The target is an IS3 family transposase from Bacillota, an enzyme that moves a mobile DNA element.

Target sequence: MEITRPNHVWGVDITYLRMGRGFMYLFTIIDWFSRKVIDYELSSTLEKGFVIDCLKRALRHGKPAIINSDQGSHFTNADYLGLLKEYGIQVSMDGKGRATDNSRTERFFRALKYECIYLNEFENPKELRKGIRRYVTFYNTDR

Starting nanobody sequence: DVQLVESGGGLVQPGGSLRLSCAASESIFRGYSMAWYRQGPGEQRELVAVIMDNGSPGYADSVKGRFTISRDNAKNMVYLLMSNLRPEDTAVYYCNREGKNPWGQGTQVTVSS

Backbone model:
């Protein structure tokens, strides 16, 4: 599939980030053409709500033709799929584990980890959220 | 040829110790964070510990101070040293890359009262 313009495909995924006291989950939405982070959300749990809420927030400002994810439980549940159907968004899931387009979220997660998370000692969710906000602003403007 | 193989589970008494091992293919392991999950009877799979590719660990509150995650990047191995085991630690333990497919079959840990 060829990606030809912004808001053609958004990639979504979840990763884990460490803190001085535990870890958090980061859900991220990335536009595959521009490689910009559209939106993100942190959660201390893998409850479905933070993914749904983040996605609803992002959809207020734009709508892709396609959202691509892996086959994790957050991306196969009825609430997630129902939201995408409501907006007329095509669902795509990784099943083959290839293509350079599938690596965009992984590249962002690695950059975030090595350029922000590993260089700082975030002790709690508030500090982590503030650090990520600064980094995403940098990533979206100065890269 | 893409594999995750957990081992080292068994039956232990409360207060005992076990060391779990996970062998992963290079394509799963190299450059990625790895984690141990567990799933108790009738429960959802929960994240127990993570280890970043640079060796930095993270732990769920329920196991902090008792469990130690480590990795050997040369051998593509992840380990979980479990100490001071409690009955509530009874579960099937899985090694995985960031919650993504594929999953291994897991290794059973049973802490008898």
């Amino acid at each position: 599939m060829e990606i030809t313009r912004p808001n053609h495909v958004w990639g979504v995924d979840i990763t884990y980030l460490r803190m001085g006291r535990g870890f958090m989950y980061l859900f991220t939405i990335i536009d595959w053409f521009s490689r910009k982070v559209i939106d993100y959300e942190l959660s201390s749990t893998l409850e479905k709500g933070f993914v749904i809420d983040c996605l609803k927030r992002a959809l207020r400002h734009g709508k892709p033709a396609i959202i691509n994810s892996d086959q994790g439980s957050h991306f196969t549940n009825a609430d997630y799929l129902g939201l995408l159907k409501e907006y007329g968004i095509q669902v795509s899931m990784d099943g083959k584990g290839r293509a350079t387009d599938n690596s965009r979220t992984e590249r962002f997660f690695r950059a975030l980890k090595y350029e922000c998370i590993y260089l700082n000692e975030f002790e709690n969710p508030k500090e982590l959220r503030k650090g990520i906000r600064r980094y995403v602003t940098f990533y979206n403007t100065d890269r | 040829d893409v594999q995750l193989v957990e081992s080292g589970g068994g039956l232990v008494q409360p207060g005992g110790s076990l060391r779990l091992s996970c062998a992963a293919s290079e394509s799963i392991f190299r450059g990625y964070s790895m984690a141990w999950y567990r799933q108790g009877p009738g429960e959802q799979r929960e994240l127990v510990a993570v280890i970043m590719d640079n060796g930095s660990p993270g732990y769920a509150d329920s196991v902090k101070g008792r469990f130690t995650i480590s990795r050997d990047n040369a051998k593509n191995m992840v380990y979980l040293l479990m100490s001071n085991l409690r009955p509530e630690d009874t579960a099937v333990y899985y090694c995985n890359r960031e919650g993504k497919n594929p999953w291994g079959q897991g290794t059973q840990v049973t802490v008898s009262s």

The site spanned target strands carrying Asp13, Tyr16, Arg18 and Phe23, helical residues including Glu106, Lys113 and Tyr118, and loops around Leu46, Asp70 and Lys96. All structures and binding effects here were computed, not measured.

## Design 1: Ser33→Glu, Asn101→Thr

These swaps, in CDR1 and CDR3 respectively, went into a nanobody that could not be placed reliably on the target. The pair was likely an improvement and became the parent sequence. Glu33 hydrogen-bonded to target Tyr16 and Tyr118 and formed a salt bridge with Lys113, while Thr101 made no lasting contact. A carboxylate plausibly suited that cluster of donors, though neither swap was tested alone.

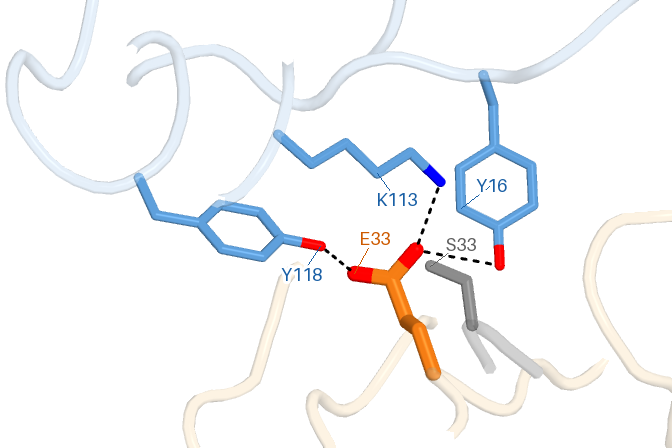
Ser33→Glu, old side chain gray and new orange, with target Tyr16, Lys113 and Tyr118 in blue. In every panel, a dashed line is a polar contact in that particular model; the text counts only contacts that most of the models share.

## Design 2: Lys100→His

In CDR3, Lys100 bridged target Asp13 and Asp70. The His variant's predicted affinity was about maintained, and the parent sequence stayed. His100 hydrogen-bonded to target Asp13 and rested against Phe109, perhaps offsetting the lost charge pairs.

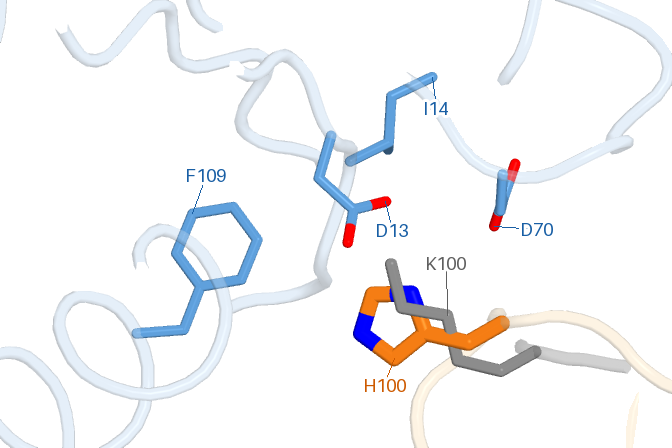
Lys100→His with target Asp13, Ile14, Asp70 and Phe109.

## Design 3: Ser56→Thr, Arg97→Asp

Ser56 in CDR2 hydrogen-bonded to target Arg18 through both backbone and side chain, while Arg97 in CDR3 grazed target Glu106. Together the swaps weakened predicted binding and were dropped. No reliable pose emerged to show why.

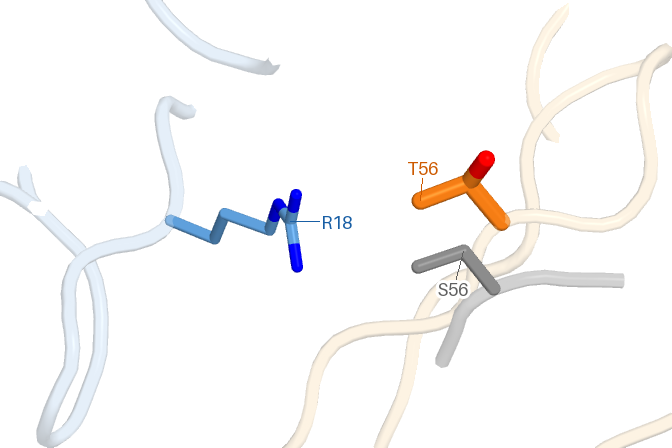
Ser56→Thr beside target Arg18.

## Design 4: Ser56→Glu

This swap put an acid in place of the serine holding target Arg18. It was likely a setback. Glu56 formed a salt bridge with that arginine, but the serine's hydrogen bonds disappeared, and binder Lys100 lost target Asp70. Complementary charge apparently could not replace the shorter side chain's fit.

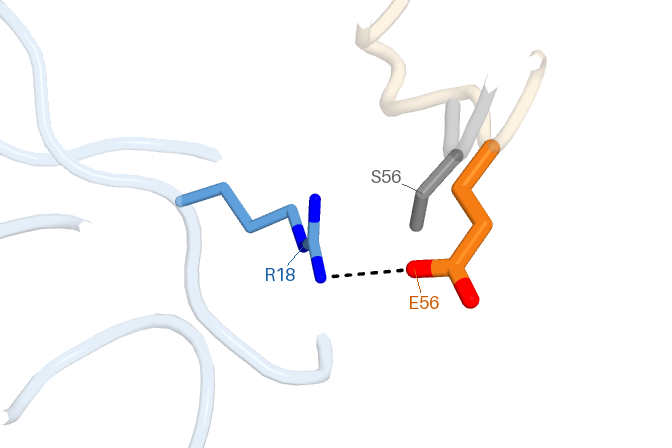
Ser56→Glu beside target Arg18.

## Design 5: Glu33→Ser, Ser56→Leu, Thr101→Lys

Glu33 engaged target Tyr16, Lys113 and Tyr118, Ser56 held target Arg18, and Thr101 had no regular partner. The variant's predicted affinity decreased sharply, and it could not be placed with confidence. Removing polar anchors from both CDR1 and CDR2 was a plausible cause.

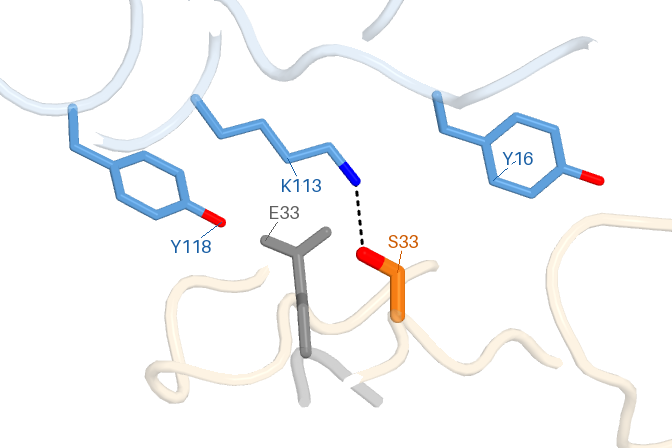
Glu33→Ser with target Tyr16, Lys113 and Tyr118.

## Design 6: Tyr59→Ile

Tyr59 in CDR2 only brushed target Gly22 and Phe23. The swap weakened modelled binding. Ile59 brushed the same residues, while binder Met52 lost its packing against target Tyr114. The local contacts did not explain the decline.

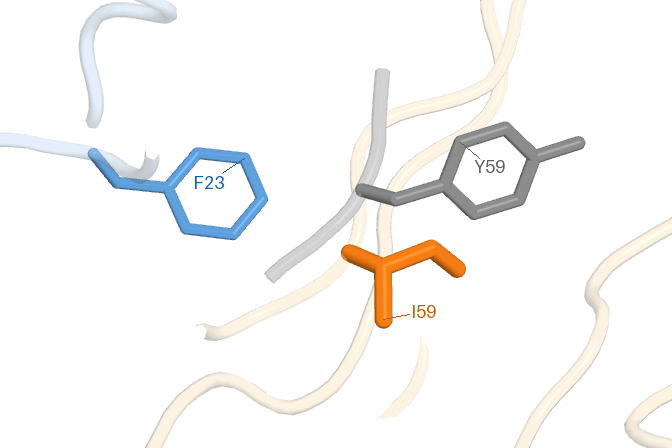
Tyr59→Ile beside target Phe23.

## Design 7: Arg97→Asp

Here Arg97, which skimmed target Glu106, was changed alone. The swap was likely a wash and was not kept. Asp97 paired with target Arg98, and other contacts appeared, but binder Lys100 lost target Asp70, so gains and losses may have cancelled. This suggested that Thr56, alone or in combination, had hurt design 3.

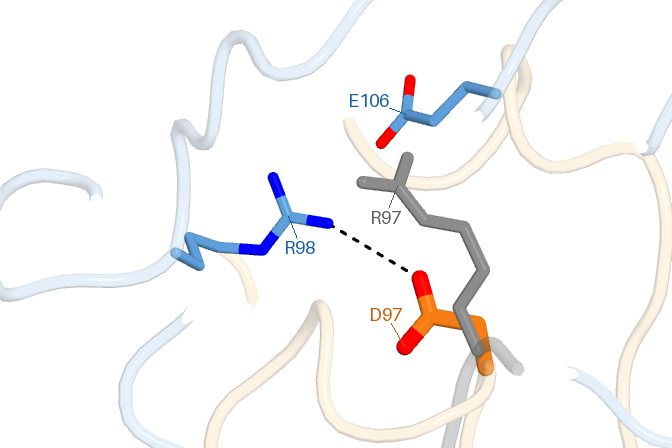
Arg97→Asp with target Arg98 and Glu106.

## Design 8: Tyr32→Trp, Ser56→Thr, Gly58→Asn

Tyr32 in CDR1 grazed target Glu106 and Arg110. In CDR2, Ser56 held target Arg18, and Gly58 brushed target Arg18 and Phe23. The variant's computed affinity decreased. Trp32 packed against target Glu106 and Asn58 against target Arg18 and Phe23, but binder positions 56 and 57 lost their hydrogen bonds to that arginine. Those bonds may have been worth more than the added packing.

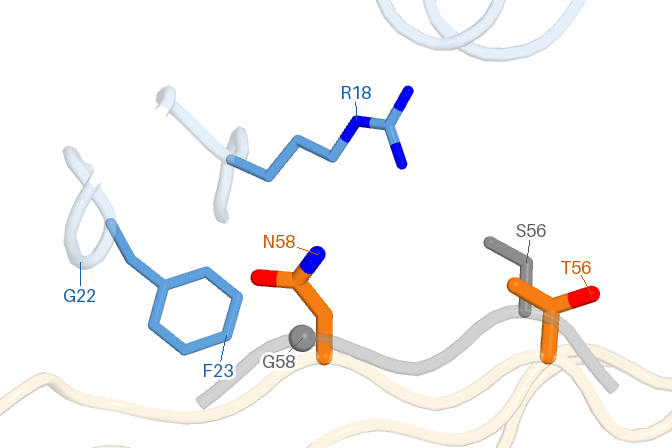
Gly58→Asn and Ser56→Thr with target Arg18, Gly22 and Phe23.

## Design 9: Glu98→Asp

Glu98 in CDR3 lay just within reach of target Thr15, Tyr16 and Lys113. Shortening it strengthened predicted binding, and Asp98 joined the parent sequence. Its own contacts stayed marginal, but binder Asp53 now packed against target Tyr114, and binder Tyr59 made a backbone hydrogen bond with target Gly22. The shorter acid may have let CDR2 settle better.

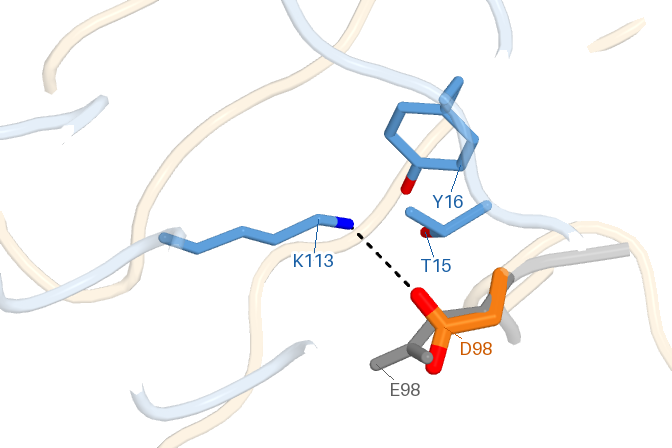
Glu98→Asp with target Thr15, Tyr16 and Lys113.

## Design 10: Gly31→Pro, Tyr32→Arg, Pro57→Asp

The backbones of Gly31 in CDR1 and Pro57 in CDR2 hydrogen-bonded to target Arg110 and Arg18 respectively, and Tyr32 grazed target Glu106 and Arg110. The combination was likely a large setback, leaving no dependable pose. Adding one proline and removing another could have reshaped both loops, and target Arg110 may have repelled the new arginine.

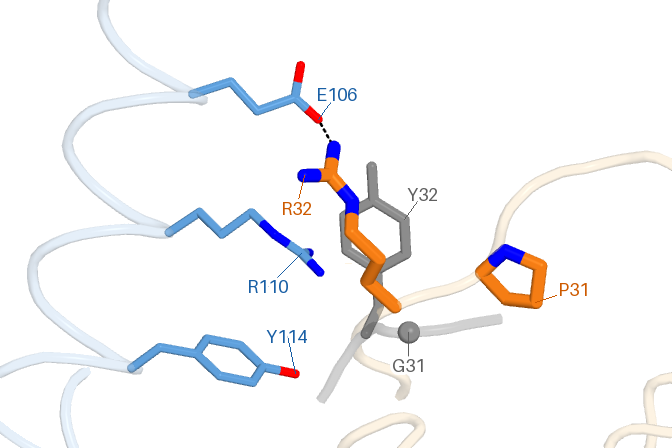
Tyr32→Arg and Gly31→Pro with target Glu106, Arg110 and Tyr114.

## Design 11: Glu33→Phe, Tyr59→Gln

Glu33 still held target Tyr16, Lys113 and Tyr118, and Tyr59 bonded backbone to backbone with target Gly22. The variant's predicted affinity fell steeply, and its placement became uncertain. Phenylalanine cannot reproduce a carboxylate's polar bonds, which probably mattered, although Gln59 may have contributed.

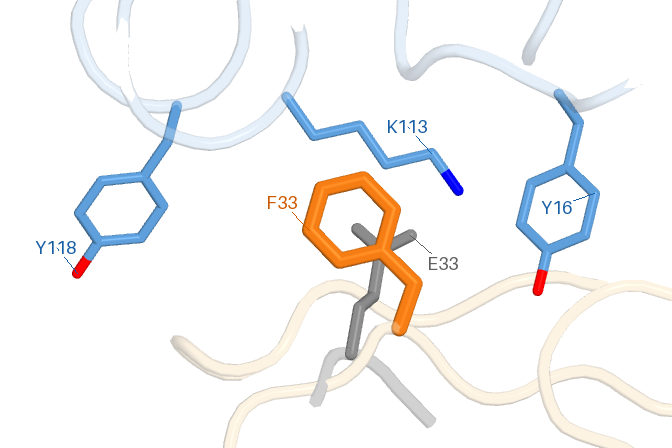
Glu33→Phe with target Tyr16, Lys113 and Tyr118.

## Design 12: Gly58→Ser, Gly99→Phe, Thr101→Trp

Gly58 skimmed target Phe23, while Gly99 and Thr101 in CDR3 had no persistent partners. The swaps greatly strengthened predicted binding, and all entered the parent sequence.

Ser58 packed against target Phe23, and Phe99 against target Ile14, Leu46 and His74. Trp101 lay across target Asp70, Gln71, Gly72 and Lys96, its backbone hydrogen-bonding to that aspartate. The pose shifted, bringing framework Gln44 and Leu47 onto target Glu47 and Tyr25 at the cost of some CDR1 and CDR2 contacts. Burying more surface under aromatic rings probably drove much of the gain.

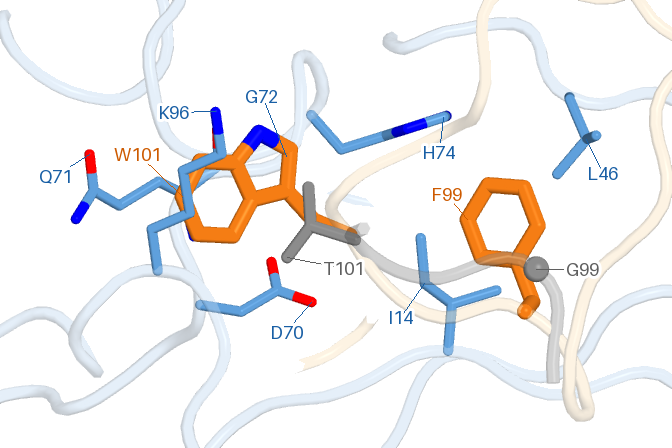
Thr101→Trp and Gly99→Phe, the old binder laid onto the new pose, with target Ile14, Leu46, Asp70, Gln71, Gly72, His74 and Lys96.

## Design 13: Ala35→Val, Lys100→Arg

Ala35 in CDR1 scarcely reached target Tyr16, and Lys100 now bridged target Asp13 and Glu106. The pair was likely an improvement and was carried forward. Val35 packed against the tyrosine, Arg100 kept only the bridge to target Asp13, and binder Ala60 came away from target Phe23. Valine may have filled a small gap, but the swaps were not separated.

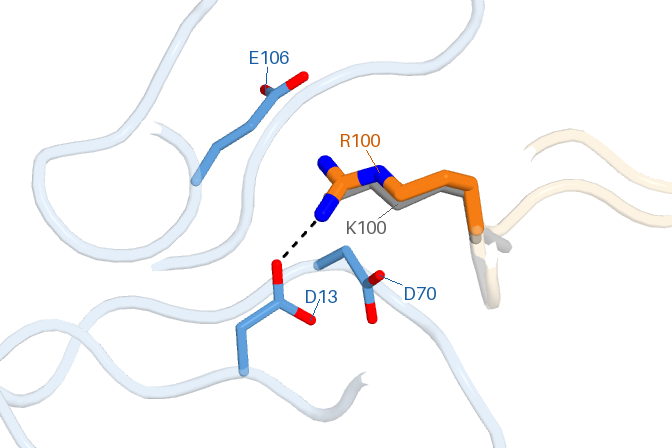
Lys100→Arg with target Asp13, Asp70 and Glu106.

## Design 14: Asp98→Glu, Trp101→Gly

By now Asp98 hydrogen-bonded to target Thr15, packed against Tyr16 and paired with Lys113, while Trp101 covered target Asp70 to Gly72 and Lys96. The variant's modelled affinity decreased greatly. Glu98 kept only the salt bridge, Gly101 held nothing, and binder Phe99 and Pro102 lost target His74 and Lys96 respectively. Lengthening the acid and deleting the ring probably loosened CDR3 as a whole.

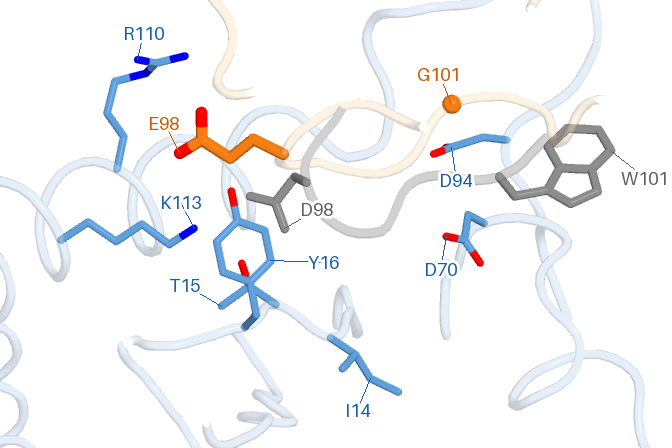
Asp98→Glu and Trp101→Gly with target Ile14, Thr15, Tyr16, Asp70, Asp94, Arg110 and Lys113.

## Design 15: Arg97→Ser, Asp98→Thr

In the parent sequence, Arg97 and Asp98 formed salt bridges with target Glu106 and Lys113 respectively. The swaps severely weakened predicted binding, and no trustworthy pose remained. Neutral side chains could make neither bridge, which was the likely reason.

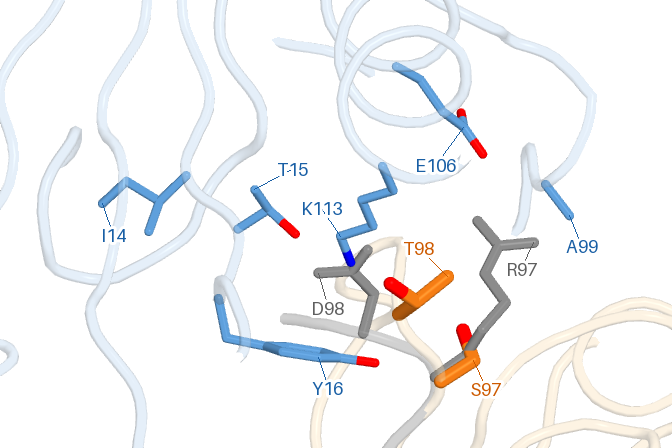
Asp98→Thr and Arg97→Ser, laid onto the earlier design's pose, with target Ile14, Thr15, Tyr16, Ala99, Glu106 and Lys113.

## Design 16: Trp101→Ser

This swap replaced only the ring lying over target Asp70, Gln71, Gly72 and Lys96. It was likely a setback. Ser101 still packed against target Asp70 and Gln71 and made hydrogen bonds to that loop, but neither it nor binder Pro102 retained packing with target Lys96. Broad coverage seemed to matter more here than added hydrogen bonds.

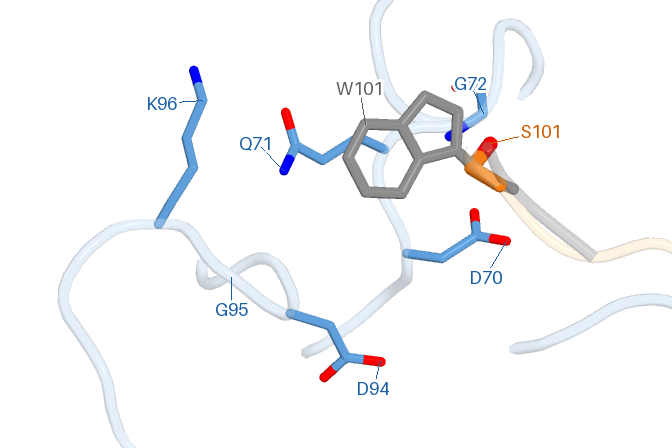
Trp101→Ser with target Asp70, Gln71, Gly72, Asp94, Gly95 and Lys96.

## The resulting nanobody

Design 13 was the best overall, with a confidently modelled interface and far better predicted binding than the start. It carried Ser33→Glu, Ala35→Val, Gly58→Ser, Glu98→Asp, Gly99→Phe, Lys100→Arg and Asn101→Trp.

Final sequence: DVQLVESGGGLVQPGGSLRLSCAASESIFRGYEMVWYRQGPGEQRELVAVIMDNGSPSYADSVKGRFTISRDNAKNMVYLLMSNLRPEDTAVYYCNRDFRWPWGQGTQVTVSS

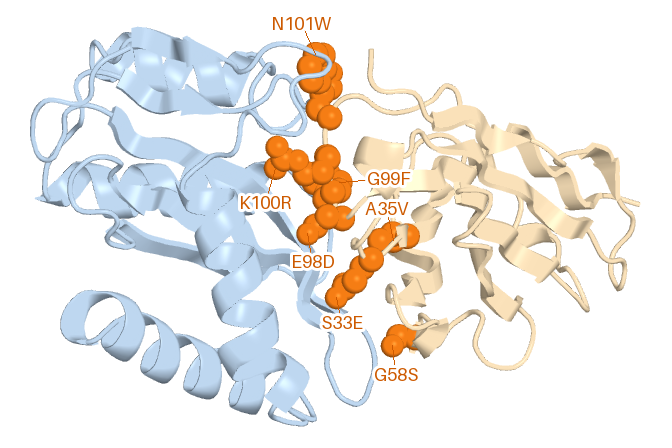
The final complex, target pale blue and binder pale orange, with side chains that differ from the start as orange spheres.

The predictions favored a CDR3 combining matched charges with large aromatics. That meant a short acid at binder position 98 for target Thr15 and Lys113, phenylalanine at 99 for target Ile14, Leu46 and His74, and tryptophan at 101 across the target's Asp70 and Lys96 loops. Arginines at 97 and 100 met target Glu106 and Asp13, though both positions tolerated a swap before the pose shifted.

Outside CDR3, the models favored glutamate at binder position 33 for target Tyr16 and Tyr118. Hydrophobic Val35, Leu47, Val50 and Met52, together with the small Ser58, covered the target's aromatic residues. The changes to avoid, on these predictions, were shrinking Trp101, lengthening Asp98, and combinations that removed the acid at 33 or 98. In the earlier pose, every design that replaced binder Ser56 or Tyr59 also fared worse.